Scientist: How does a binder grip a site where hydrophobic side chains sit beside charged ones, next to loops rich in glycine and serine? That is the problem posed by this cupin type-2 domain-containing protein from unclassified Candidatus Rokubacteria. Our binder is a nanobody, and numbering runs sequentially along each chain, not by an antibody scheme.

The target is: MKWQVGQVLKSIEHRGGRVSLHFRHRDLEVMVVEVEGGSSLVDPSLWGRSSWHLVLQGQAAFHLGNTRWELLPEESVTVDSSTPYTIVNLSPERLRLLSIVRGGSPEVEGR

The starting nanobody is: EVQLVESGGGVVQPGGSLRLSCVASRISFSIYVMAWYRQTPGNQRDWLATIPYTGRGYYADSVKGRFTVSRDNAKNTVYLQMNSLRPEDTALYYCRDLVTQYWGQGTLVTVSS

A model of the two together, with the target as the first chain:
Amino acid sequence: MKWQVGQVLKSIEHRGGRVSLHFRHRDLEVMVVEVEGGSSLVDPSLWGRSSWHLVLQGQAAFHLGNTRWELLPEESVTVDSSTPYTIVNLSPERLRLLSIVRGGSPEVEGR
Amino acid sequence: EVQLVESGGGVVQPGGSLRLSCVASRISFSIYVMAWYRQTPGNQRDWLATIPYTGRGYYADSVKGRFTVSRDNAKNTVYLQMNSLRPEDTALYYCRDLVTQYWGQGTLVTVSS
Repeated sequence: MKWQVGQVLKSIEHRGGRVSLHFRHRDLEVMVVEVEGGSSLVDPSLWGRSSWHLVLQGQAAFHLGNTRWELLPEESVTVDSSTPYTIVNLSPERLRLLSIVRGGSPEVEGR
Repeated sequence: EVQLVESGGGVVQPGGSLRLSCVASRISFSIYVMAWYRQTPGNQRDWLATIPYTGRGYYADSVKGRFTVSRDNAKNTVYLQMNSLRPEDTALYYCRDLVTQYWGQGTLVTVSS
């Protein structure tokens, strides 16, 4: 099945960014994270979940406690921590990440 | 919590220059990545420039070549040097810590003859 640009299961707007859910199966979620130039994103729903983030466009910094990772296009990072973190756009263009997240599944009603 | 205080705003003629400062206080951390914004009445805040800890600034197209962002990490201070000012640069100017997402209170810049 082909998913067209802009087809998402759910979209959450944040100040300076957006998180779009593209695919969900059990505890696995695939998202696109977007952060505007000059901005950063904090999404507490990501904390405490195992995640992998690939830069599709722009340059990113992940700031997690005393740890900092800076990513260029096609670079990626794994986050496996309950520590709060911020995703910062280090570029003038819109930052776009492909994010794969596991754990912390929502409660499933009717199971 | 962090407190950001902008200063250096004022009234200047077209073609003039101003240097804005943003001092971070009440902090137990080093400034990592800071941004400058401006706002005119009835509009959203517009991003102008970002300076990461490396000191290499990034700019919105509207100010590229006229504005320069810099930092002094020993003073927890970032600067915005504004040159060749125009009446349309009249606005309230804010700094922001992109990690904590805190805003300063703003400093007013008025460009008029």

Colleague: All the structures and binding outcomes here are computational estimates, and none has been measured. Initially, the binder's Tyr32, Val33 and Val99 cover target strands carrying Ala61, His63, Arg68, Glu70, Thr86 and Val88. Its Leu98, Gln101 and framework Tyr37 and Trp47 meet the target loop from Gly37 to Val42, while its Tyr58 rests against target Leu90. The best design so far serves as the baseline for each variant.

Scientist: Can the Tyr32→Phe + Tyr53→Leu + Val99→Tyr variant out-bind the starting design?

Colleague: No, it is predicted to fall far short, with no reliable docking. In CDR1, Phe32 lacks the hydroxyl for a hydrogen bond to target Glu70. CDR2 loses a ring against target Arg68, and CDR3 gains one beside target His63, where it may not fit. The blame can't be divided.

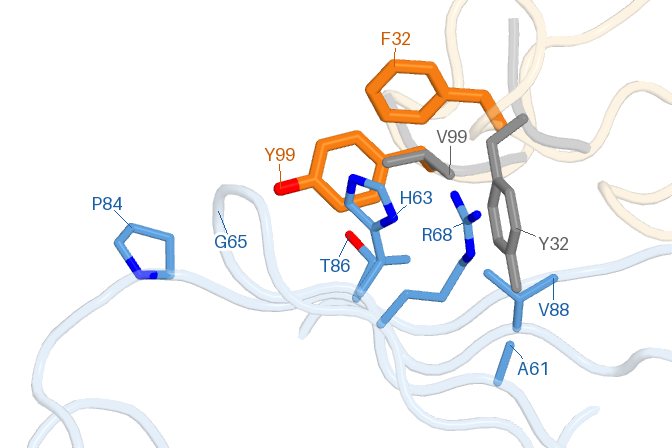
Tyr32→Phe and Val99→Tyr overlaid on the earlier pose near target His63, Arg68 and Thr86, with old side chains gray, new ones orange and target residues blue. These views use one predicted model apiece and draw its polar contacts as dashes; the discussion ignores those that don't recur across predictions.

Scientist: Would Pro52→Ile + Tyr58→Arg + Arg96→Trp make the binder better?

Colleague: Probably not; it looks far worse, and its placement is uncertain. Pro52 and Arg96 only graze the target, while Tyr58 lies against target Leu90. A long, charged arginine may suit that hydrophobic neighbor poorly, though the other mutations could distort the binder's loops.

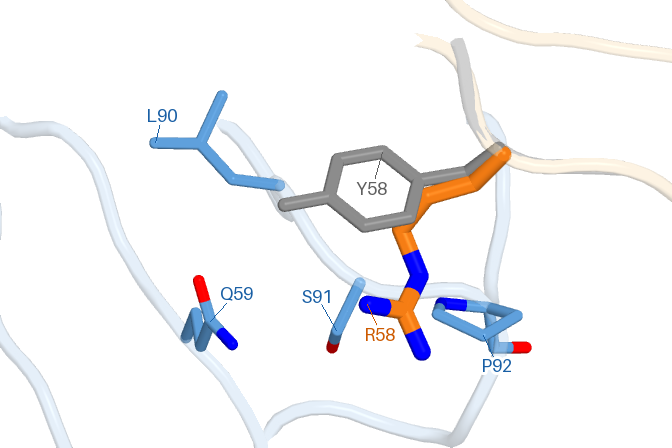
Tyr58→Arg overlaid on the earlier pose near target Leu90, Ser91 and Pro92.

Scientist: Suppose I claim that Tyr58→Ser and the baseline bind about equally. True or false?

Colleague: False; the variant is predicted to bind far better and becomes the baseline. This CDR2 position trades a ring against target Leu90 for a hydrogen bond to that residue's backbone. A small side chain may let the binder settle closer. The gain comes even though binder Tyr32 loses its bond to target Glu70.

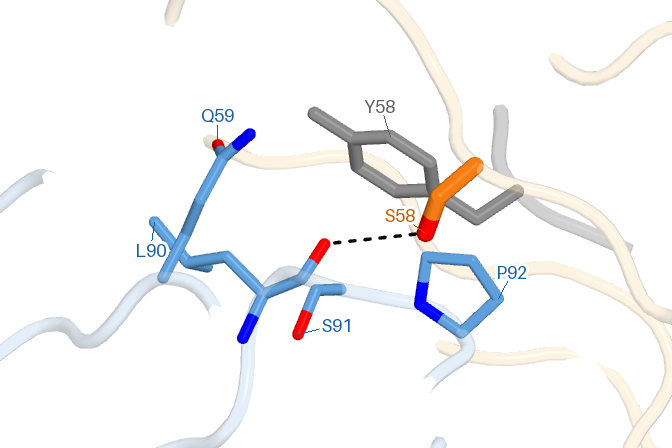
Tyr58→Ser beside target Leu90, Ser91 and Pro92.

Scientist: Can Thr50→Asn + Ser58→Tyr + Arg96→Leu beat that baseline?

Colleague: No, it ranks far lower, with no dependable predicted complex. Thr50 only brushes target Gly38 and Asn89, and Arg96 has no lasting contact. Restoring Tyr58 undoes the helpful serine and probably contributes, but the starting design docks with that tyrosine, so the other mutations likely matter too.

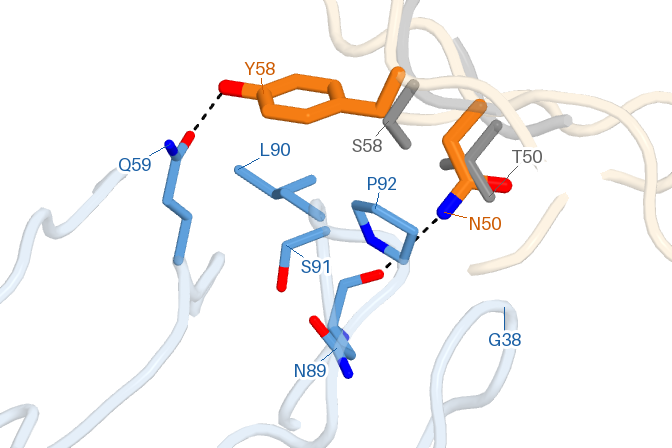
Ser58→Tyr and Thr50→Asn near target Gly38, Asn89 and Leu90.

Scientist: Would Tyr32→Arg + Thr50→Ser + Leu98→Ile help?

Colleague: Probably not; it looks far worse and finds no convincing orientation. Arg32 would bring positive charge toward target Arg68. Isoleucine branches nearer the backbone than leucine, which could upset the fit of position 98 against target Gly38 and Val88. Neither explanation is isolated from the other or from Ser50.

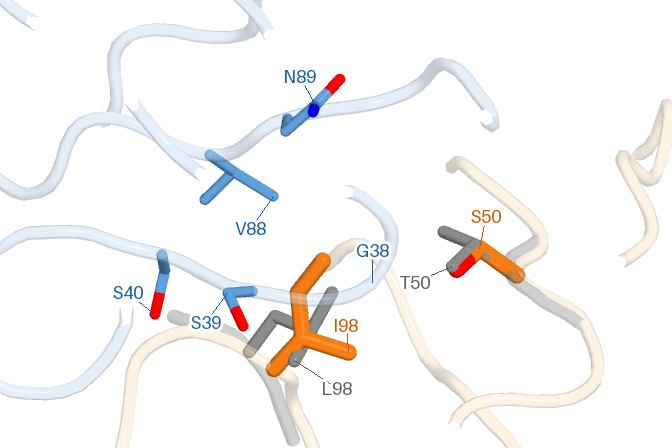
Leu98→Ile and Thr50→Ser overlaid on the earlier pose near target Gly38, Ser40 and Val88.

Scientist: True or false: Tyr32→Ser binds about as well as the baseline?

Colleague: True, the predictions are about equal, and Tyr32 stays. Its ring lies against target His63 and Arg68, whereas serine keeps no consistent contact. Those ring contacts apparently contribute little in this design.

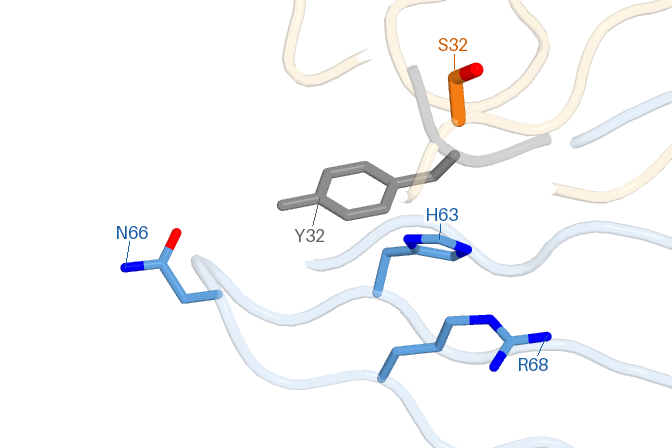
Tyr32→Ser near target His63, Asn66 and Arg68.

Scientist: Can Thr50→Ile + Tyr53→Ser + Tyr59→Phe outdo the baseline?

Colleague: No, it is expected to bind worse. Ile50 makes fuller contact with target Gly38, but Ser53 only skims target Arg68 and Glu70, and Phe59 loses a faint touch on target Pro92. The new contact evidently doesn't pay for the combined changes, and might itself be crowding.

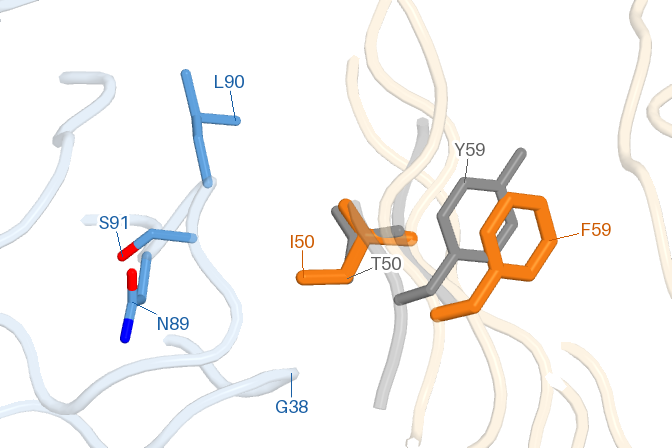
Thr50→Ile and Tyr59→Phe near target Gly38, Asn89 and Leu90.

Scientist: Would Tyr53→Trp + Val99→Leu + Gln101→Ser improve things?

Colleague: Probably not; it looks far worse, without a trustworthy binding geometry. Gln101 in CDR3 hydrogen-bonds to both the backbone and side chain of target Ser40, and serine is probably too short to do that. The larger residues facing target Arg68 and His63 could also interfere.

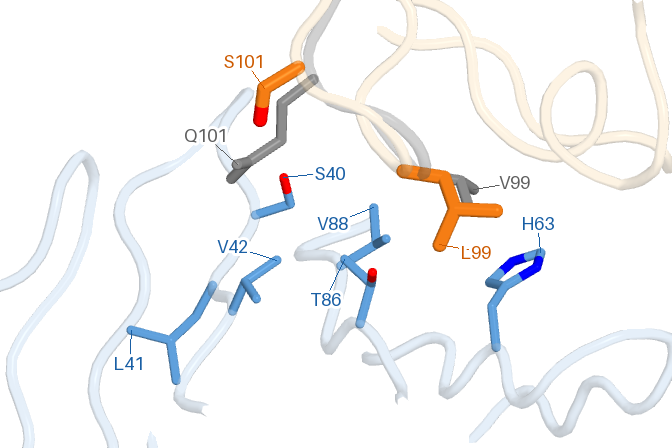
Val99→Leu and Gln101→Ser overlaid on the earlier pose near target Ser40, His63 and Thr86.

Scientist: My claim is that Val33→Ile + Tyr53→Phe + Tyr59→Arg binds on a par with the baseline. Does it hold?

Colleague: It doesn't; predicted binding is far worse. Ile33 keeps valine's contacts with target Val88 and Leu90, Phe53 loosens against target Arg68, and Arg59 still grazes target Pro92. Such small shifts don't explain the drop.

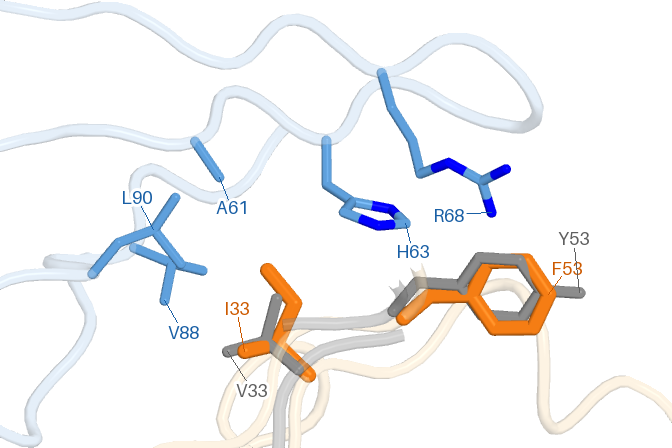
Val33→Ile and Tyr53→Phe near target Arg68, Val88 and Leu90.

Scientist: Can Tyr53→Val alone out-bind the baseline?

Colleague: No, it ties in the predictions, so the baseline stands. Valine gives up the ring's contact with target Arg68 at no apparent cost. That suggests the earlier variants mutated here suffer from something beyond losing this contact.

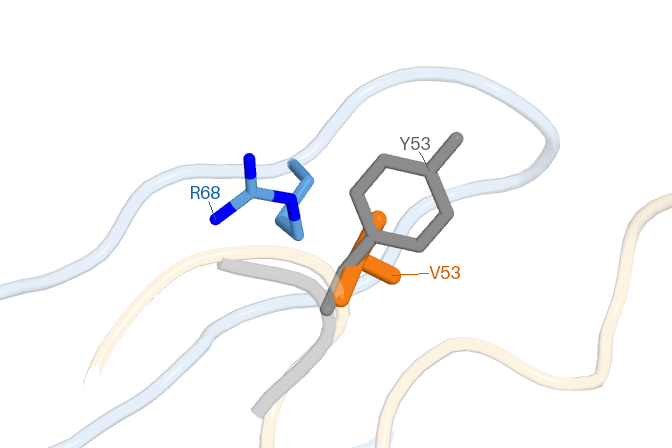
Tyr53→Val near target Arg68.

Scientist: Would Leu98→Pro + Val99→Thr make a better binder?

Colleague: Probably not; it looks far worse, and no docking is credible. These CDR3 residues hydrogen-bond through their backbones to target Ser40 and Thr86, respectively. Proline has no amide hydrogen and restricts the chain's shape, so it could disturb that arrangement, although threonine may share responsibility.

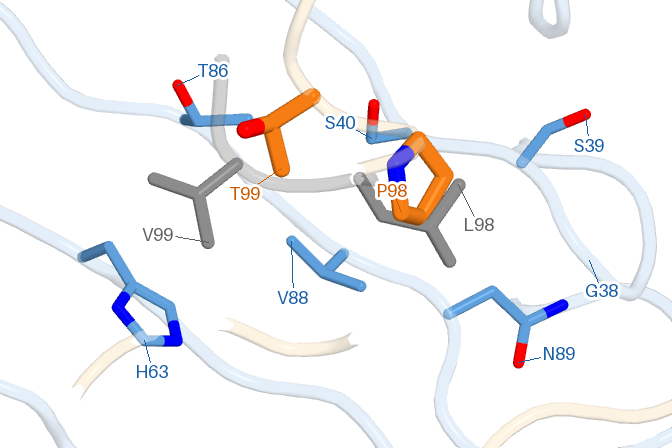
Leu98→Pro and Val99→Thr overlaid on the earlier pose near target Ser40, Thr86 and Val88.

Scientist: Pro52→Ser + Tyr59→Trp + Val99→Thr binds about as well as the baseline. True or false?

Colleague: False; it is computed to bind far worse. Thr99 retains the contact with target His63 and the backbone bond to target Thr86, while positions 52 and 59 remain marginal. The contacts leave the loss unexplained. Burying threonine's hydroxyl or losing proline's rigidity might cost something.

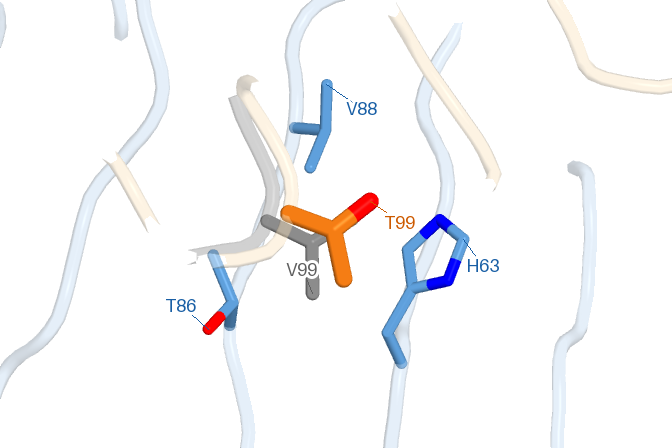
Val99→Thr beside target His63, Thr86 and Val88.

Scientist: Can Tyr53→Glu + Ser58→Val bind more tightly than the baseline?

Colleague: Yes, it is predicted to, and both mutations carry forward. Glu53 stays against target Arg68 and adds a salt bridge, pairing opposite charges. Val58 exchanges the hydrogen bond to target Leu90 for close contact with target Ser91 and Pro92, whose ring suits a compact hydrophobic partner. Either mutation could supply the gain.

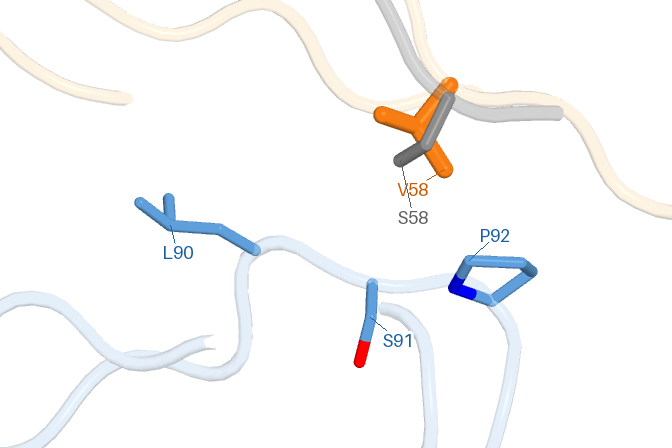
Ser58→Val beside target Leu90, Ser91 and Pro92.

Scientist: Would Val33→Tyr + Glu53→Phe + Thr54→Glu improve on that?

Colleague: Probably, yes; it looks better and becomes the baseline. Tyr33 in CDR1 keeps target Val88 and Leu90, extends to target Ala61, Arg68 and Glu70, and hydrogen-bonds to that glutamate. Binder Tyr32 gains a hydrogen bond to target Arg68. The salt bridge disappears, and neither Phe53 nor Glu54 holds a contact. Tyr33 is thus the likeliest contributor, since its ring and hydroxyl suit this mixed surface, but it isn't tested alone.

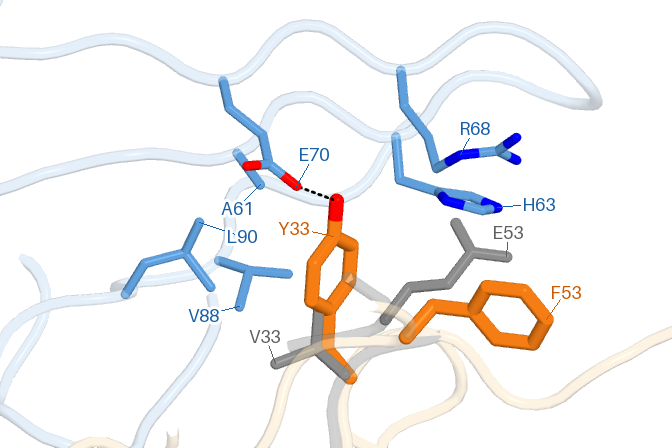
Val33→Tyr and Glu53→Phe near target Ala61, Arg68, Glu70, Val88 and Leu90.

Scientist: Say Val58→His and the new baseline bind about equally. True or false?

Colleague: False; the variant is predicted to bind far worse. His58 leaves target Ser91 and Pro92 to lie against target Leu90 and hydrogen-bond to its backbone. Binder Trp47 and Arg96 gain contacts, but binder Leu98 loses target Gly38. Serine bonds to the same backbone, so that bond alone isn't enough. I infer that a ring here, whether histidine or tyrosine, is too bulky for the best fit.

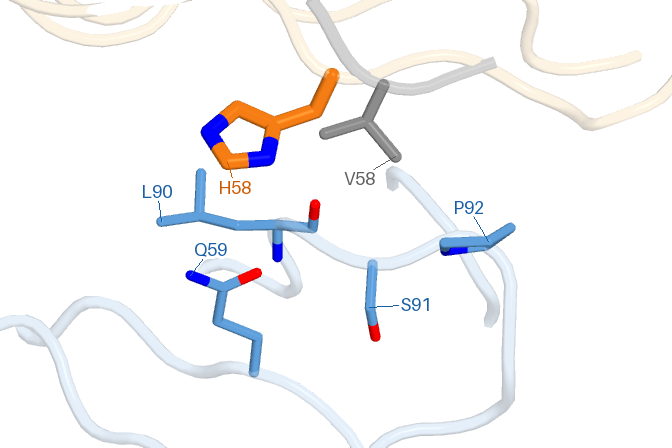
Val58→His beside target Leu90, Ser91 and Pro92.

Scientist: Can Tyr33→Val + Phe53→Glu beat the baseline?

Colleague: No, it falls short in the predictions. Glu53 recovers the salt bridge to target Arg68, but Val33 reaches only target Val88 and Leu90, and binder Leu98 loses target Ser39. Glu54 is still present, so it can't account for the earlier gain alone. Tyrosine's broad coverage seems worth more than the salt bridge.

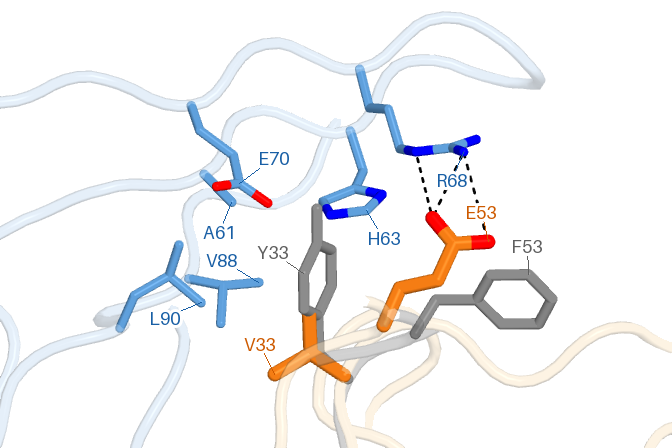
Tyr33→Val and Phe53→Glu near target Arg68, Glu70, Val88 and Leu90.

Scientist: Would Leu98→Ser strengthen binding?

Colleague: Probably not; it looks worse. Serine preserves the backbone bond to target Ser40 and the contact with target Val88, but no longer covers target Gly38 and Ser39. Glycine leaves the loop's surface open, and leucine's bulk presumably fills that space.

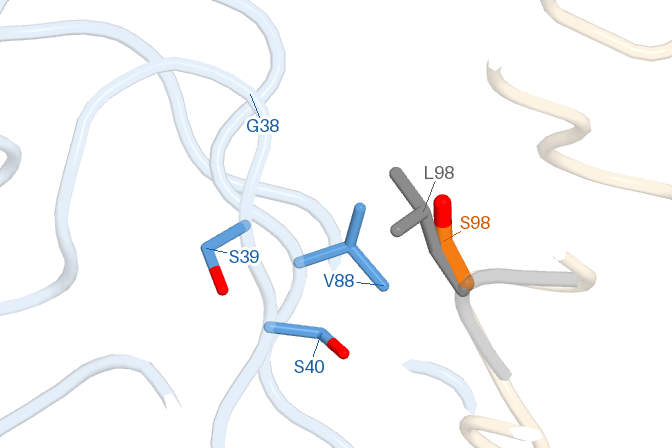
Leu98→Ser beside target Gly38, Ser39, Ser40 and Val88.

Scientist: True or false: Tyr32→Gln + Tyr59→Ser + Leu98→Phe roughly matches the baseline?

Colleague: False; predicted binding is far worse, and the complex is unresolved. Tyr32's ring and its bond to target Arg68 are replaced, as is the peripheral Tyr59. A rigid phenylalanine may overfill leucine's place between target Gly38 and Val88, though three simultaneous mutations leave that uncertain.

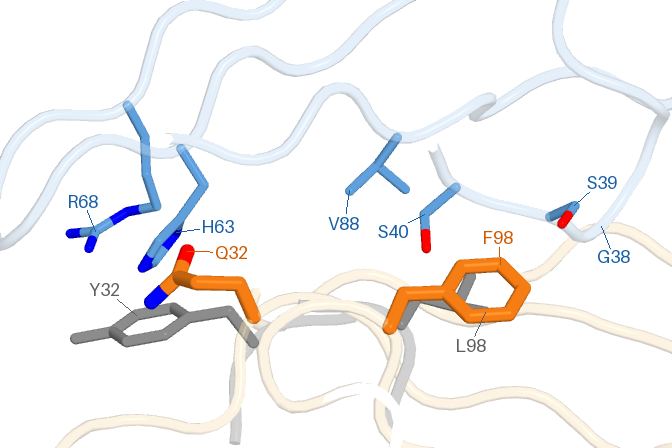
Leu98→Phe and Tyr32→Gln overlaid on the earlier pose near target Gly38, His63, Arg68 and Val88.

Scientist: Can Tyr33→Val + Pro52→His + Phe53→Glu out-bind the baseline?

Colleague: No, it is expected to bind worse. His52 adds a contact with target Leu90, and Glu53 pairs with target Arg68. Together they apparently fail to replace Tyr33's reach to target Ala61, Arg68 and Glu70.

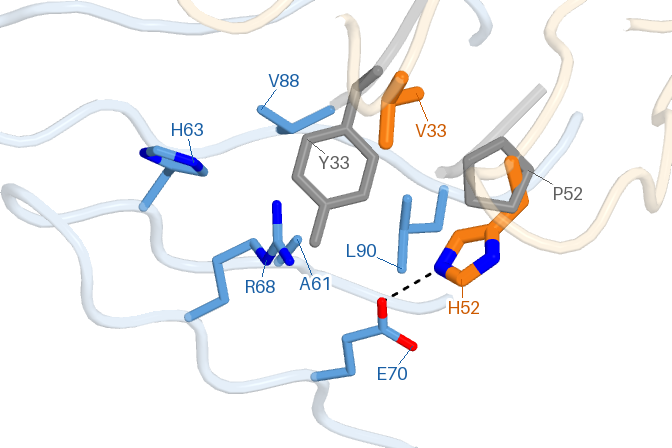
Tyr33→Val and Pro52→His near target Ala61, Arg68, Glu70 and Leu90.

Scientist: Which design comes out best overall?

Colleague: The one carrying Val33→Tyr + Tyr53→Phe + Thr54→Glu + Tyr58→Val. It is predicted to bind far better than the start, with a confidently modelled interface.

Its sequence is: EVQLVESGGGVVQPGGSLRLSCVASRISFSIYYMAWYRQTPGNQRDWLATIPFEGRGVYADSVKGRFTVSRDNAKNTVYLQMNSLRPEDTALYYCRDLVTQYWGQGTLVTVSS

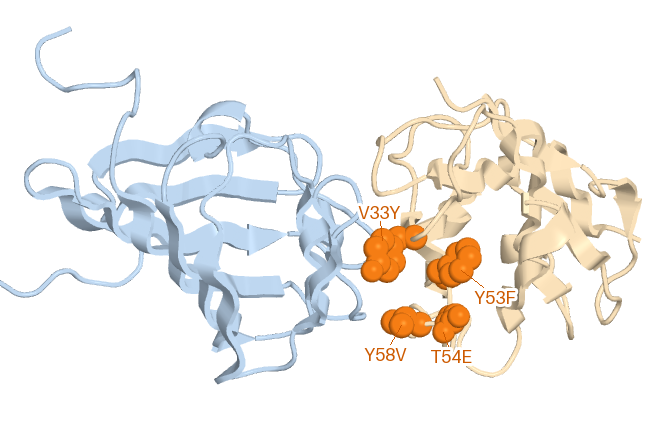
The whole final complex, with the target pale blue, the binder pale orange and the side chains that differ from the start as orange spheres.

Scientist: So what does this target want from a binder?

Colleague: The predictions favor tyrosine at binder position 33, spanning target Val88 and Leu90 and bonding to target Glu70. They favor a small residue at 58, serine or valine, beside the target loop from Leu90 to Pro92. At 98 they favor leucine, covering target Gly38, Ser39 and Val88.

The best design also keeps binder Val99's backbone bond to target Thr86, Gln101's bonds to target Ser40, and framework Tyr37 and Trp47 against target Gly38, though none is tested singly. Binder Tyr32 bonds to target Arg68, but its ring and the one at 53 each appear dispensable in an earlier baseline.

The predictions argue against rings at 58, shrinking Leu98, and giving up Tyr33 for a salt bridge from 53. Combinations that alter Leu98, Val99 or Gln101 all fare poorly, so that stretch of CDR3 looks best preserved.